The target is a DUF4411 family protein from Alphaproteobacteria, and the sequence used may be a single domain of it. The binding site is a mostly helical surface on which acidic side chains surround hydrophobic patches. The binder is an arginine-rich minibinder of 64 residues. All target–binder complexes are models, and the binding outcomes are predicted from them rather than measured.

Target sequence: MARYCLDTSWISNPLIEMPPDVHVSLWSKVIEMIRAGHFCWTMEIWEELNGSIHGDVGQCLADCKDECCLEVGKGPWDWERYLTLVEDYRVKYKHFISEYNGNRKGTIGVNDCSIVALGATLCLPVASMERRNTNPSPIRIRIPELCDQEGVAHFDLTELLRNERITL

Starting binder sequence: MARRRRRRRGRLLTPADFDRLPRRNPKLAQAIRRFYSEDAPKFPRRLRRIFRRAAPALLRLFRR

Modelled complex:
Amino acid sequence: MARYCLDTSWISNPLIEMPPDVHVSLWSKVIEMIRAGHFCWTMEIWEELNGSIHGDVGQCLADCKDECCLEVGKGPWDWERYLTLVEDYRVKYKHFISEYNGNRKGTIGVNDCSIVALGATLCLPVASMERRNTNPSPIRIRIPELCDQEGVAHFDLTELLRNERITL
Amino acid sequence: MARRRRRRRGRLLTPADFDRLPRRNPKLAQAIRRFYSEDAPKFPRRLRRIFRRAAPALLRLFRR
């Protein structure tokens, strides 16, 4: 049963900063969690994962796609609510969405709205490596701030490992 | 000239499909109308793709 909605950054950032050839125990645990079905994601996030995550982790994600990727119109999950929330977030957060603002850096994208909408729909936390803003901005928010606004929990790598009681 | 229809991911709904959207979810129906209206080109490509993927499932809702 899924425990987290996976944003691409939760995998891609640690692959750069803590690569698998050095951080063997970390990636063994991450792969174990993926294969256990602890993560779910949307087709939108799948396209990012499939295009950017390679190696054993990438293969693990691909192997688990059919069980972990939630597709609109398939299965018993509330995809109608998901679509409704995606549009609600587009309207509510349009000013912050980079695709509307010439791809302005340091703010949210449509795929970020998608994964937070999934989290709100399923009442599951979002796993992402985006840092919380310590200095609020009228034109920029990130995934943690969007989660806060929508009542969705957010876990970075360390927070998620702590929540799962995993030590390396 | 080939007349074979290619399968497309995220096929767009037709204007007639909007009139048949289920009344039981008016918020979703309104969202769909915006994405398949004259305003559709004003939305980001990724957002339009989300709703294109939804089209087959939305059409099935009308058949209930």

In the starting model, binder helix 3 lies along the target from Glu80 to Arg90. The loop that follows reaches target Glu99 and Tyr100, and helix 4 runs past target Val110, Glu44, Glu47, Leu83 and Trp79. Each trial modifies the best design so far and is compared with it.

The first trial is R46P. Binder Arg46, near the start of helix 4, forms a salt bridge with target Glu99 and packs against target Val110. The variant ranks about the same and is not kept. Proline cannot form the salt bridge but still touches both residues, and its ring is probably tolerated because it lies in the first turn of the helix.

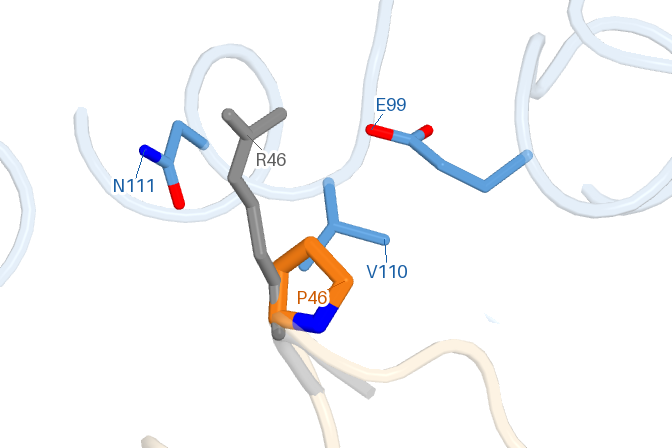
R46P beside target Glu99, Val110 and Asn111, with the old side chain in gray, the new one in orange and target residues in blue. The close-ups each come from a single predicted structure, whose polar contacts are dashed; the description keeps to bonds found in a majority of the models.

L47Y changes the next residue of helix 4, a leucine resting on target Arg90 and Val110. The replacement is computed to be favorable and is carried forward. Tyrosine keeps both contacts, extends to target Val86 and Glu87, and hydrogen bonds to Glu87. The larger ring likely fills this partly hydrophobic patch more completely, while its hydroxyl suits the polar rim.

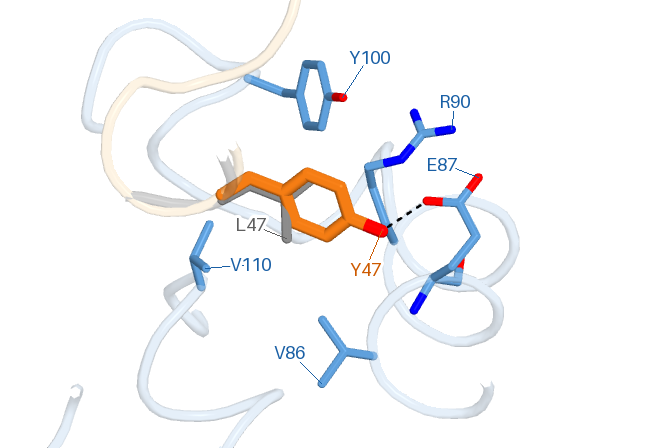
L47Y with target Val86, Glu87, Arg90, Tyr100 and Val110.

F43M replaces a phenylalanine in the binder loop before helix 4, where it leans on target Arg90. Predicted binding is stronger, and the methionine is retained. It too contacts Arg90, while binder Pro44 picks up target Val110 and binder Ile50 reaches target Val86. A flexible side chain may let the loop and the adjoining helix settle closer than the rigid ring allows.

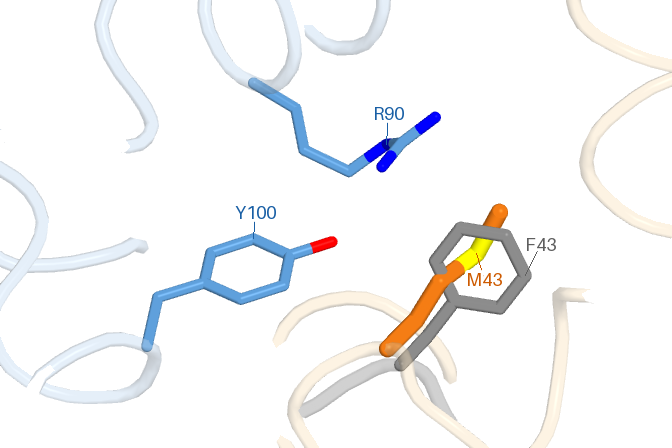
F43M with target Arg90 and Tyr100.

In the same loop, K42L replaces a lysine that only grazes target Tyr100. The ranking is essentially unchanged, so Lys42 stays. Leucine makes equally marginal contact, which suggests that this position is too peripheral for added hydrophobicity to help.

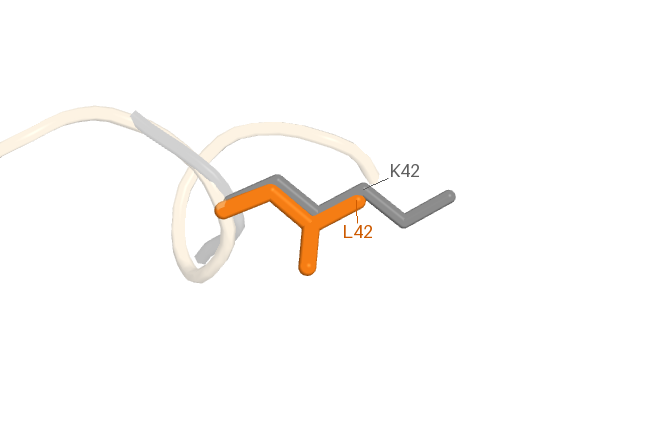
K42L, with no target residue near enough to be drawn.

Q30E puts a negative charge on helix 3, in place of a glutamine that has no persistent contact with the target. The variant ranks better and becomes the best design so far. Glu30 does not engage the target either, but its surroundings shift. Binder Arg34 forms a salt bridge with target Asp88, binder Glu38 forms one with target Arg90, and binder Ala31 meets target Thr84. Meanwhile, binder Lys27, Leu28 and Pro44 lose their packing on target Thr84, Leu83 and Val110, respectively. The benefit appears indirect, perhaps because a glutamate one turn from Arg34 steadies this very basic helix and adjusts how it lies.

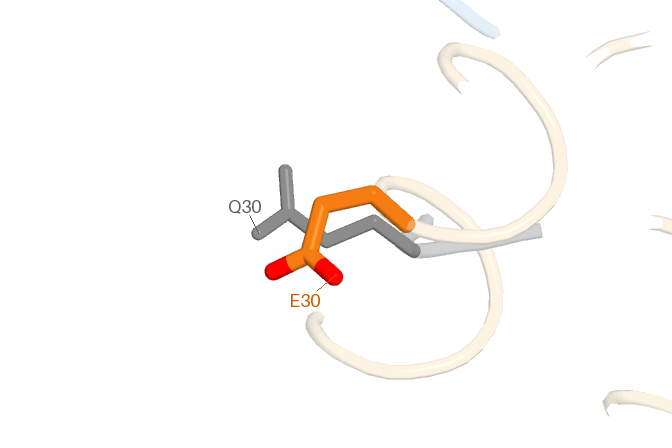
Q30E, with no target residue in drawing range.

R11Q removes a charge from an early binder loop, where Arg11 has no lasting target contact. The replacement is computed to be unfavorable and is dropped. Glutamine also stays clear of the target, but the salt bridge from binder Glu38 to target Arg90 disappears, as does the packing of binder Ala31 and Arg34 on target Thr84 and Glu87. Some hydrophobic contacts are gained, including ones to target Leu83. The contacts do not show how this residue acts from a distance.

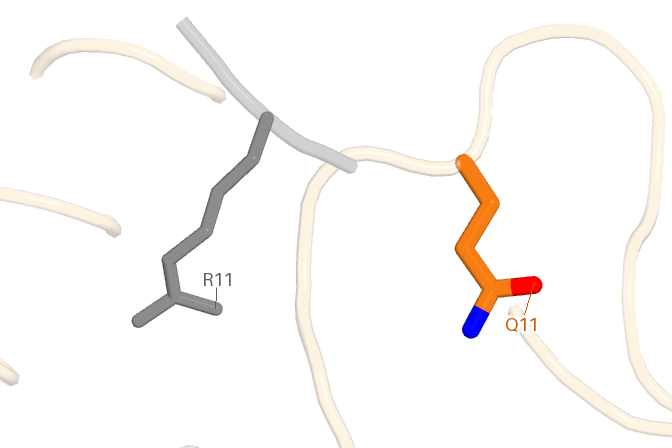
R11Q, with the old binder laid onto the new pose and no target residue close by.

R7S replaces an arginine in helix 1 that likewise has no stable partner on the target. Predicted binding is about the same, and the replacement is not adopted. Serine makes no regular contact either, so this charge seems dispensable.

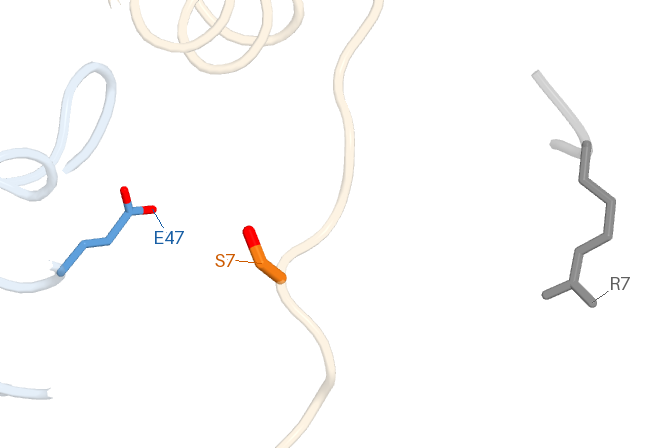
R7S and target Glu47, with the old binder laid onto the new pose.

R46A shortens the binder arginine that pairs with target Glu99 and lies against target Val110. The variant ranks worse and is set aside. Alanine keeps the Val110 contact but no longer reaches Glu99, and new packing of binder Phe51 on target Leu83 and binder Ala54 on target Val72 does not compensate. Losing touch with Glu99 may be the cost, since the tolerated proline still packed against it.

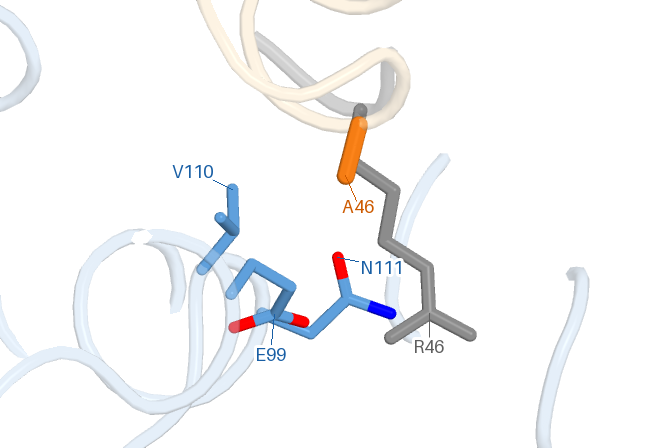
R46A with target Glu99, Val110 and Asn111.

Y36F removes the hydroxyl from a helix 3 tyrosine that does not consistently touch the target. Predicted binding is weaker, so Tyr36 remains. Phenylalanine also stays off the interface, while binder Arg34 loses its packing on target Glu87 and binder Phe51 gains contact with target Leu83. The hydroxyl may support the binder's own fold, although the interface contacts cannot establish this.

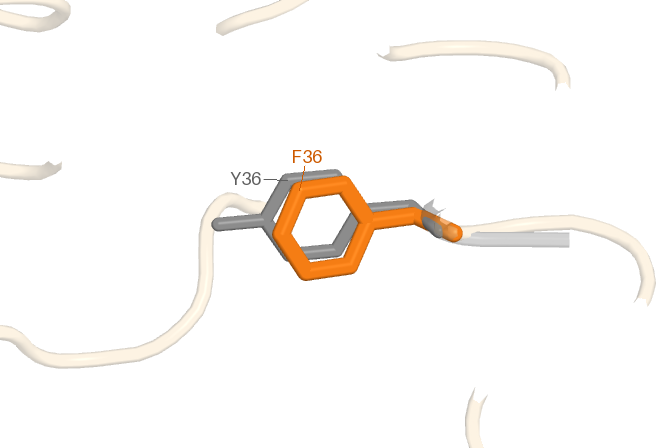
Y36F, with no target residue near enough to show.

P22A alters the loop before helix 3, at a proline with no sustained target contact. The change is computed to be unfavorable and is discarded. Alanine makes no such contact either, but binder Arg34 leaves target Glu87 and Asp88 and ends up near the like-charged target Arg90. Binder Lys27 and Leu28 return to target Thr84 and Leu83, much as in the starting model. The rigid proline plausibly helps set the position of helix 3.

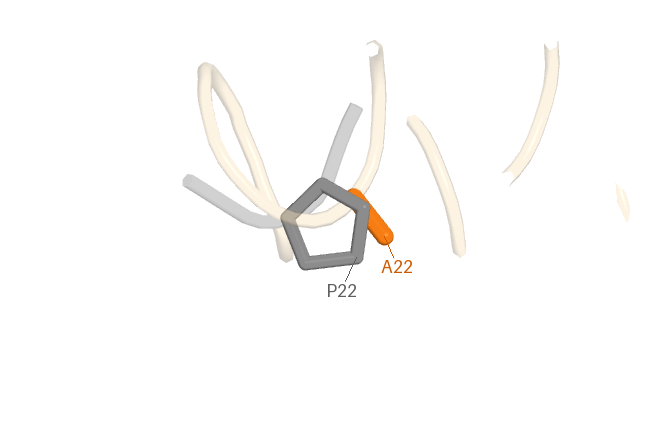
P22A, with no target residue within drawing distance.

A54V enlarges a helix 4 alanine that sits against target Leu83. The variant ranks far worse and is not kept. It cannot be placed on the target with confidence, so no new contacts can be assigned. The helix probably approaches too closely here to admit a branched side chain, and valine is also a poorer helix former than alanine.

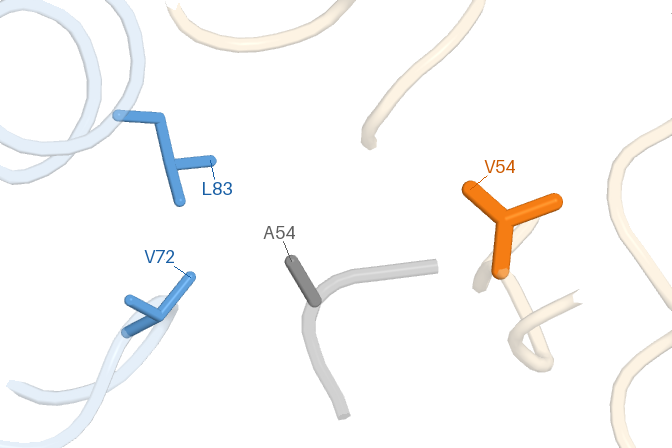
A54V overlaid on the earlier design's pose, with target Val72 and Leu83.

P44R replaces the binder loop proline that packs against target Glu99 and Tyr100. Predicted binding is much weaker, and the proline stays. Although it could in principle pair with Glu99, the arginine finds no stable contact. Binder Glu38 also loses a salt bridge to target Lys94, and binder Tyr47 loses contact with target Ile97. Proline likely provides both a compact packing surface and a loop shape that positions nearby residues.

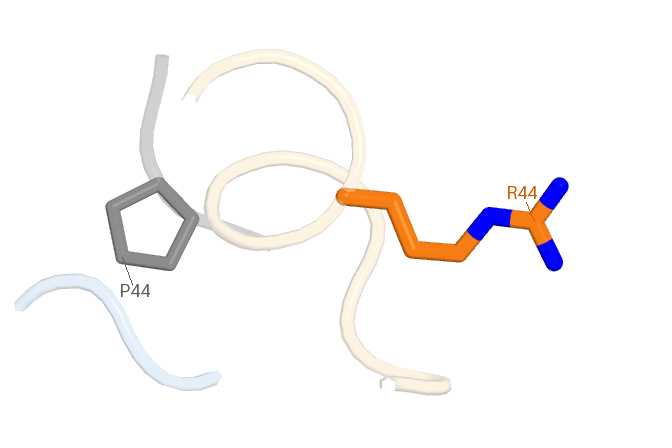
P44R, with the old binder laid onto the new pose and no target residue in range.

R46K exchanges one basic residue for another at the binder position touching target Glu99 and Val110. The variant ranks worse, so it is dropped. Lysine preserves both the salt bridge and the packing, but helix 3 shifts, and binder Arg34 loses its packing on target Glu87 and its salt bridge to target Asp88. Reaching Glu99 with a positive charge is evidently not enough. The shape of the side chain may affect how the whole binder sits.

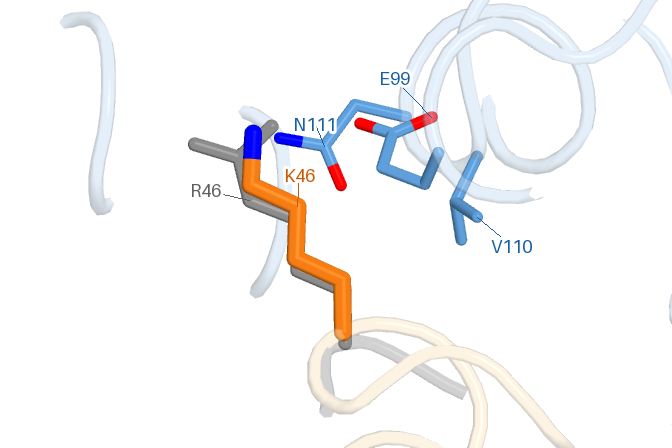
R46K with target Glu99, Val110 and Asn111.

R46V places a branched hydrophobic residue at the same position, again replacing the arginine that spans target Glu99 and Val110. This is computed to be strongly unfavorable and is not carried forward. Valine touches only Val110, and binder Arg34 moves from target Asp88 toward the repulsive target Arg90. Like alanine, valine misses Glu99, and its branching may additionally disturb the start of the helix. Only proline, tested in the starting design, has matched arginine here, so neither charge nor hydrophobicity alone explains this position.

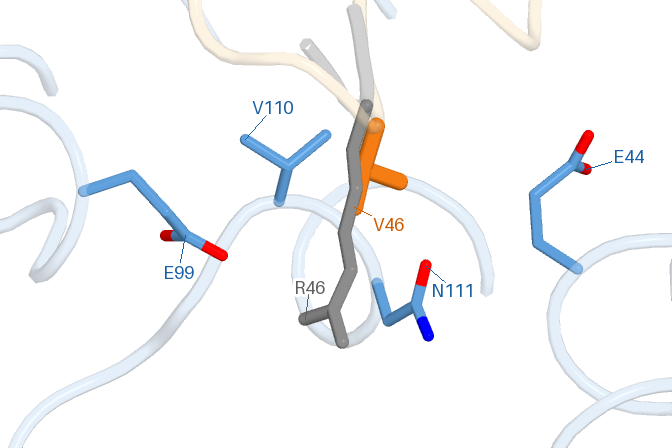
R46V with target Glu44, Glu99, Val110 and Asn111.

F35I replaces a helix 3 phenylalanine that rests on target Glu87. The ranking hardly moves, and the best design so far is unchanged. Isoleucine has no regular target contact, and binder Leu28, Ala31 and Arg34 lose some packing. In exchange, binder Asn25 hydrogen bonds to target Thr84, and binder Lys27 lies against target Glu87 and Asp88. These gains and losses appear to balance.

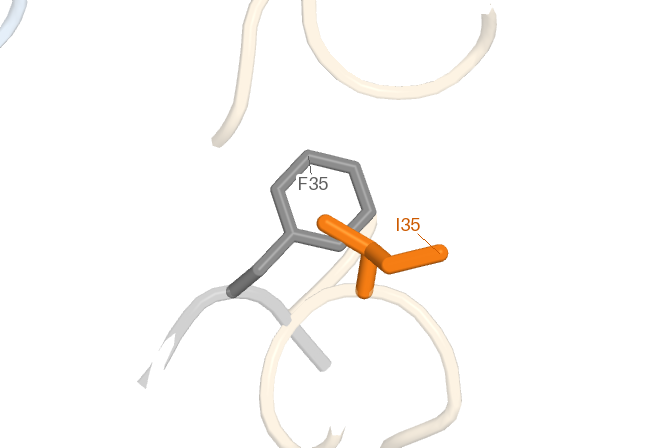
F35I, with the old binder laid onto the new pose and no target residue near enough to draw.

R34S shortens a helix 3 arginine that forms salt bridges with target Glu87 and Asp88 and packs on target Glu87 and Val91. Predicted binding is weaker, and Arg34 is retained. Serine hydrogen bonds to target Arg90 but cannot replace those interactions, and binder Glu38 loses its salt bridges as well. A long, basic side chain seems well suited to reaching the acidic pair while covering Val91.

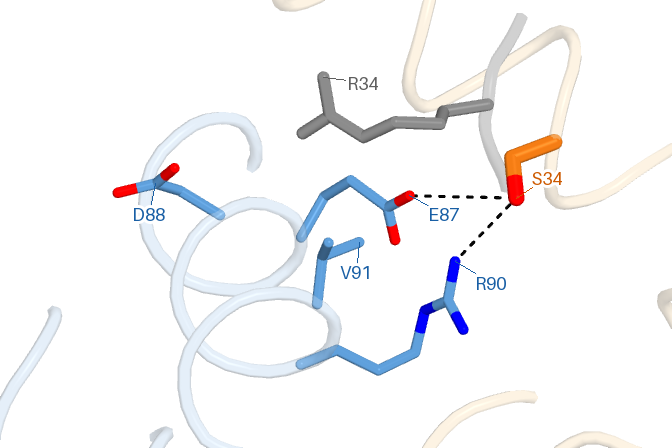
R34S with target Glu87, Asp88, Arg90 and Val91.

E38D trims one methylene from the binder loop glutamate that pairs with target Arg90 and Lys94. The variant ranks worse and is not adopted. Aspartate has the same charge but holds no steady contact, and binder Arg34 also loses its salt bridge to target Asp88. The shorter side chain probably cannot reach the basic pair, and the two neighboring sets of salt bridges may support each other.

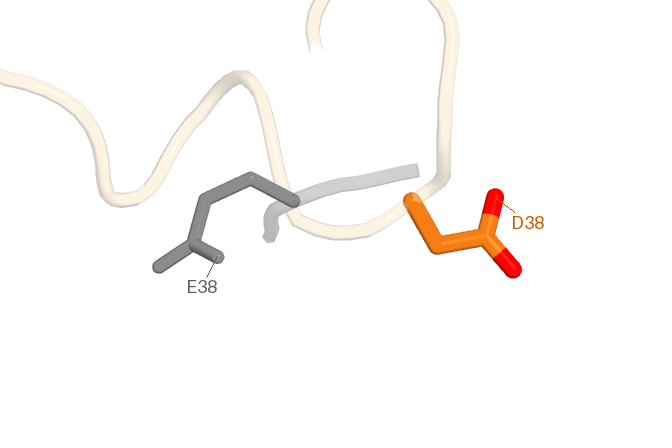
E38D, with the old binder laid onto the new pose and no target residue close enough to appear.

The best design overall is Q30E+F43M+L47Y. It ranks far better than the starting design, and its interface is predicted with confidence.

Final binder sequence: MARRRRRRRGRLLTPADFDRLPRRNPKLAEAIRRFYSEDAPKMPRRYRRIFRRAAPALLRLFRR

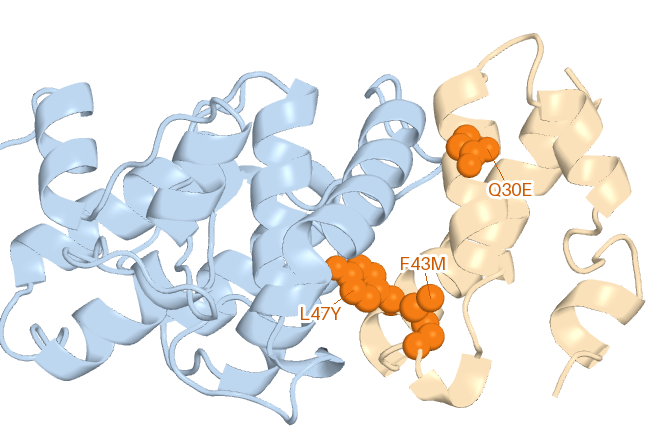
The final complex, with the target in pale blue, the binder in pale orange and the side chains that differ from the start as orange spheres.

For this target, the predictions favor a hydrophobic center flanked by well-placed charges. At binder position 47, they prefer tyrosine to leucine, and in the final model it covers target Val86, Arg90, Ile97, Tyr100 and Val110. Beside it, they favor a flexible methionine at 43 against target Arg90 and a proline at 44 against target Glu99 and Tyr100. Position 54 should stay small where helix 4 crosses target Leu83. Binder Ile50, Ala57, Leu58 and Leu61 extend the packing across target Val86, Val72, Leu83 and Trp79, although they were not varied.

Around this center, the models favor long charged side chains: binder Arg34 for target Glu87 and Asp88, binder Glu38 for target Arg90 and Lys94, and binder Arg46 for target Glu99. The untested binder Arg49 and Arg53 serve the acidic patch at target Glu44 and Glu47. Away from the interface, the predictions prefer Glu30 and the original Arg11, Pro22 and Tyr36, while the replacements tried at 7, 35 and 42 make little difference. They disfavor valine at 46 or 54 and arginine at 44 most strongly, and also count against shortening the salt-bridging side chains at 34 and 38 or using alanine or lysine at 46.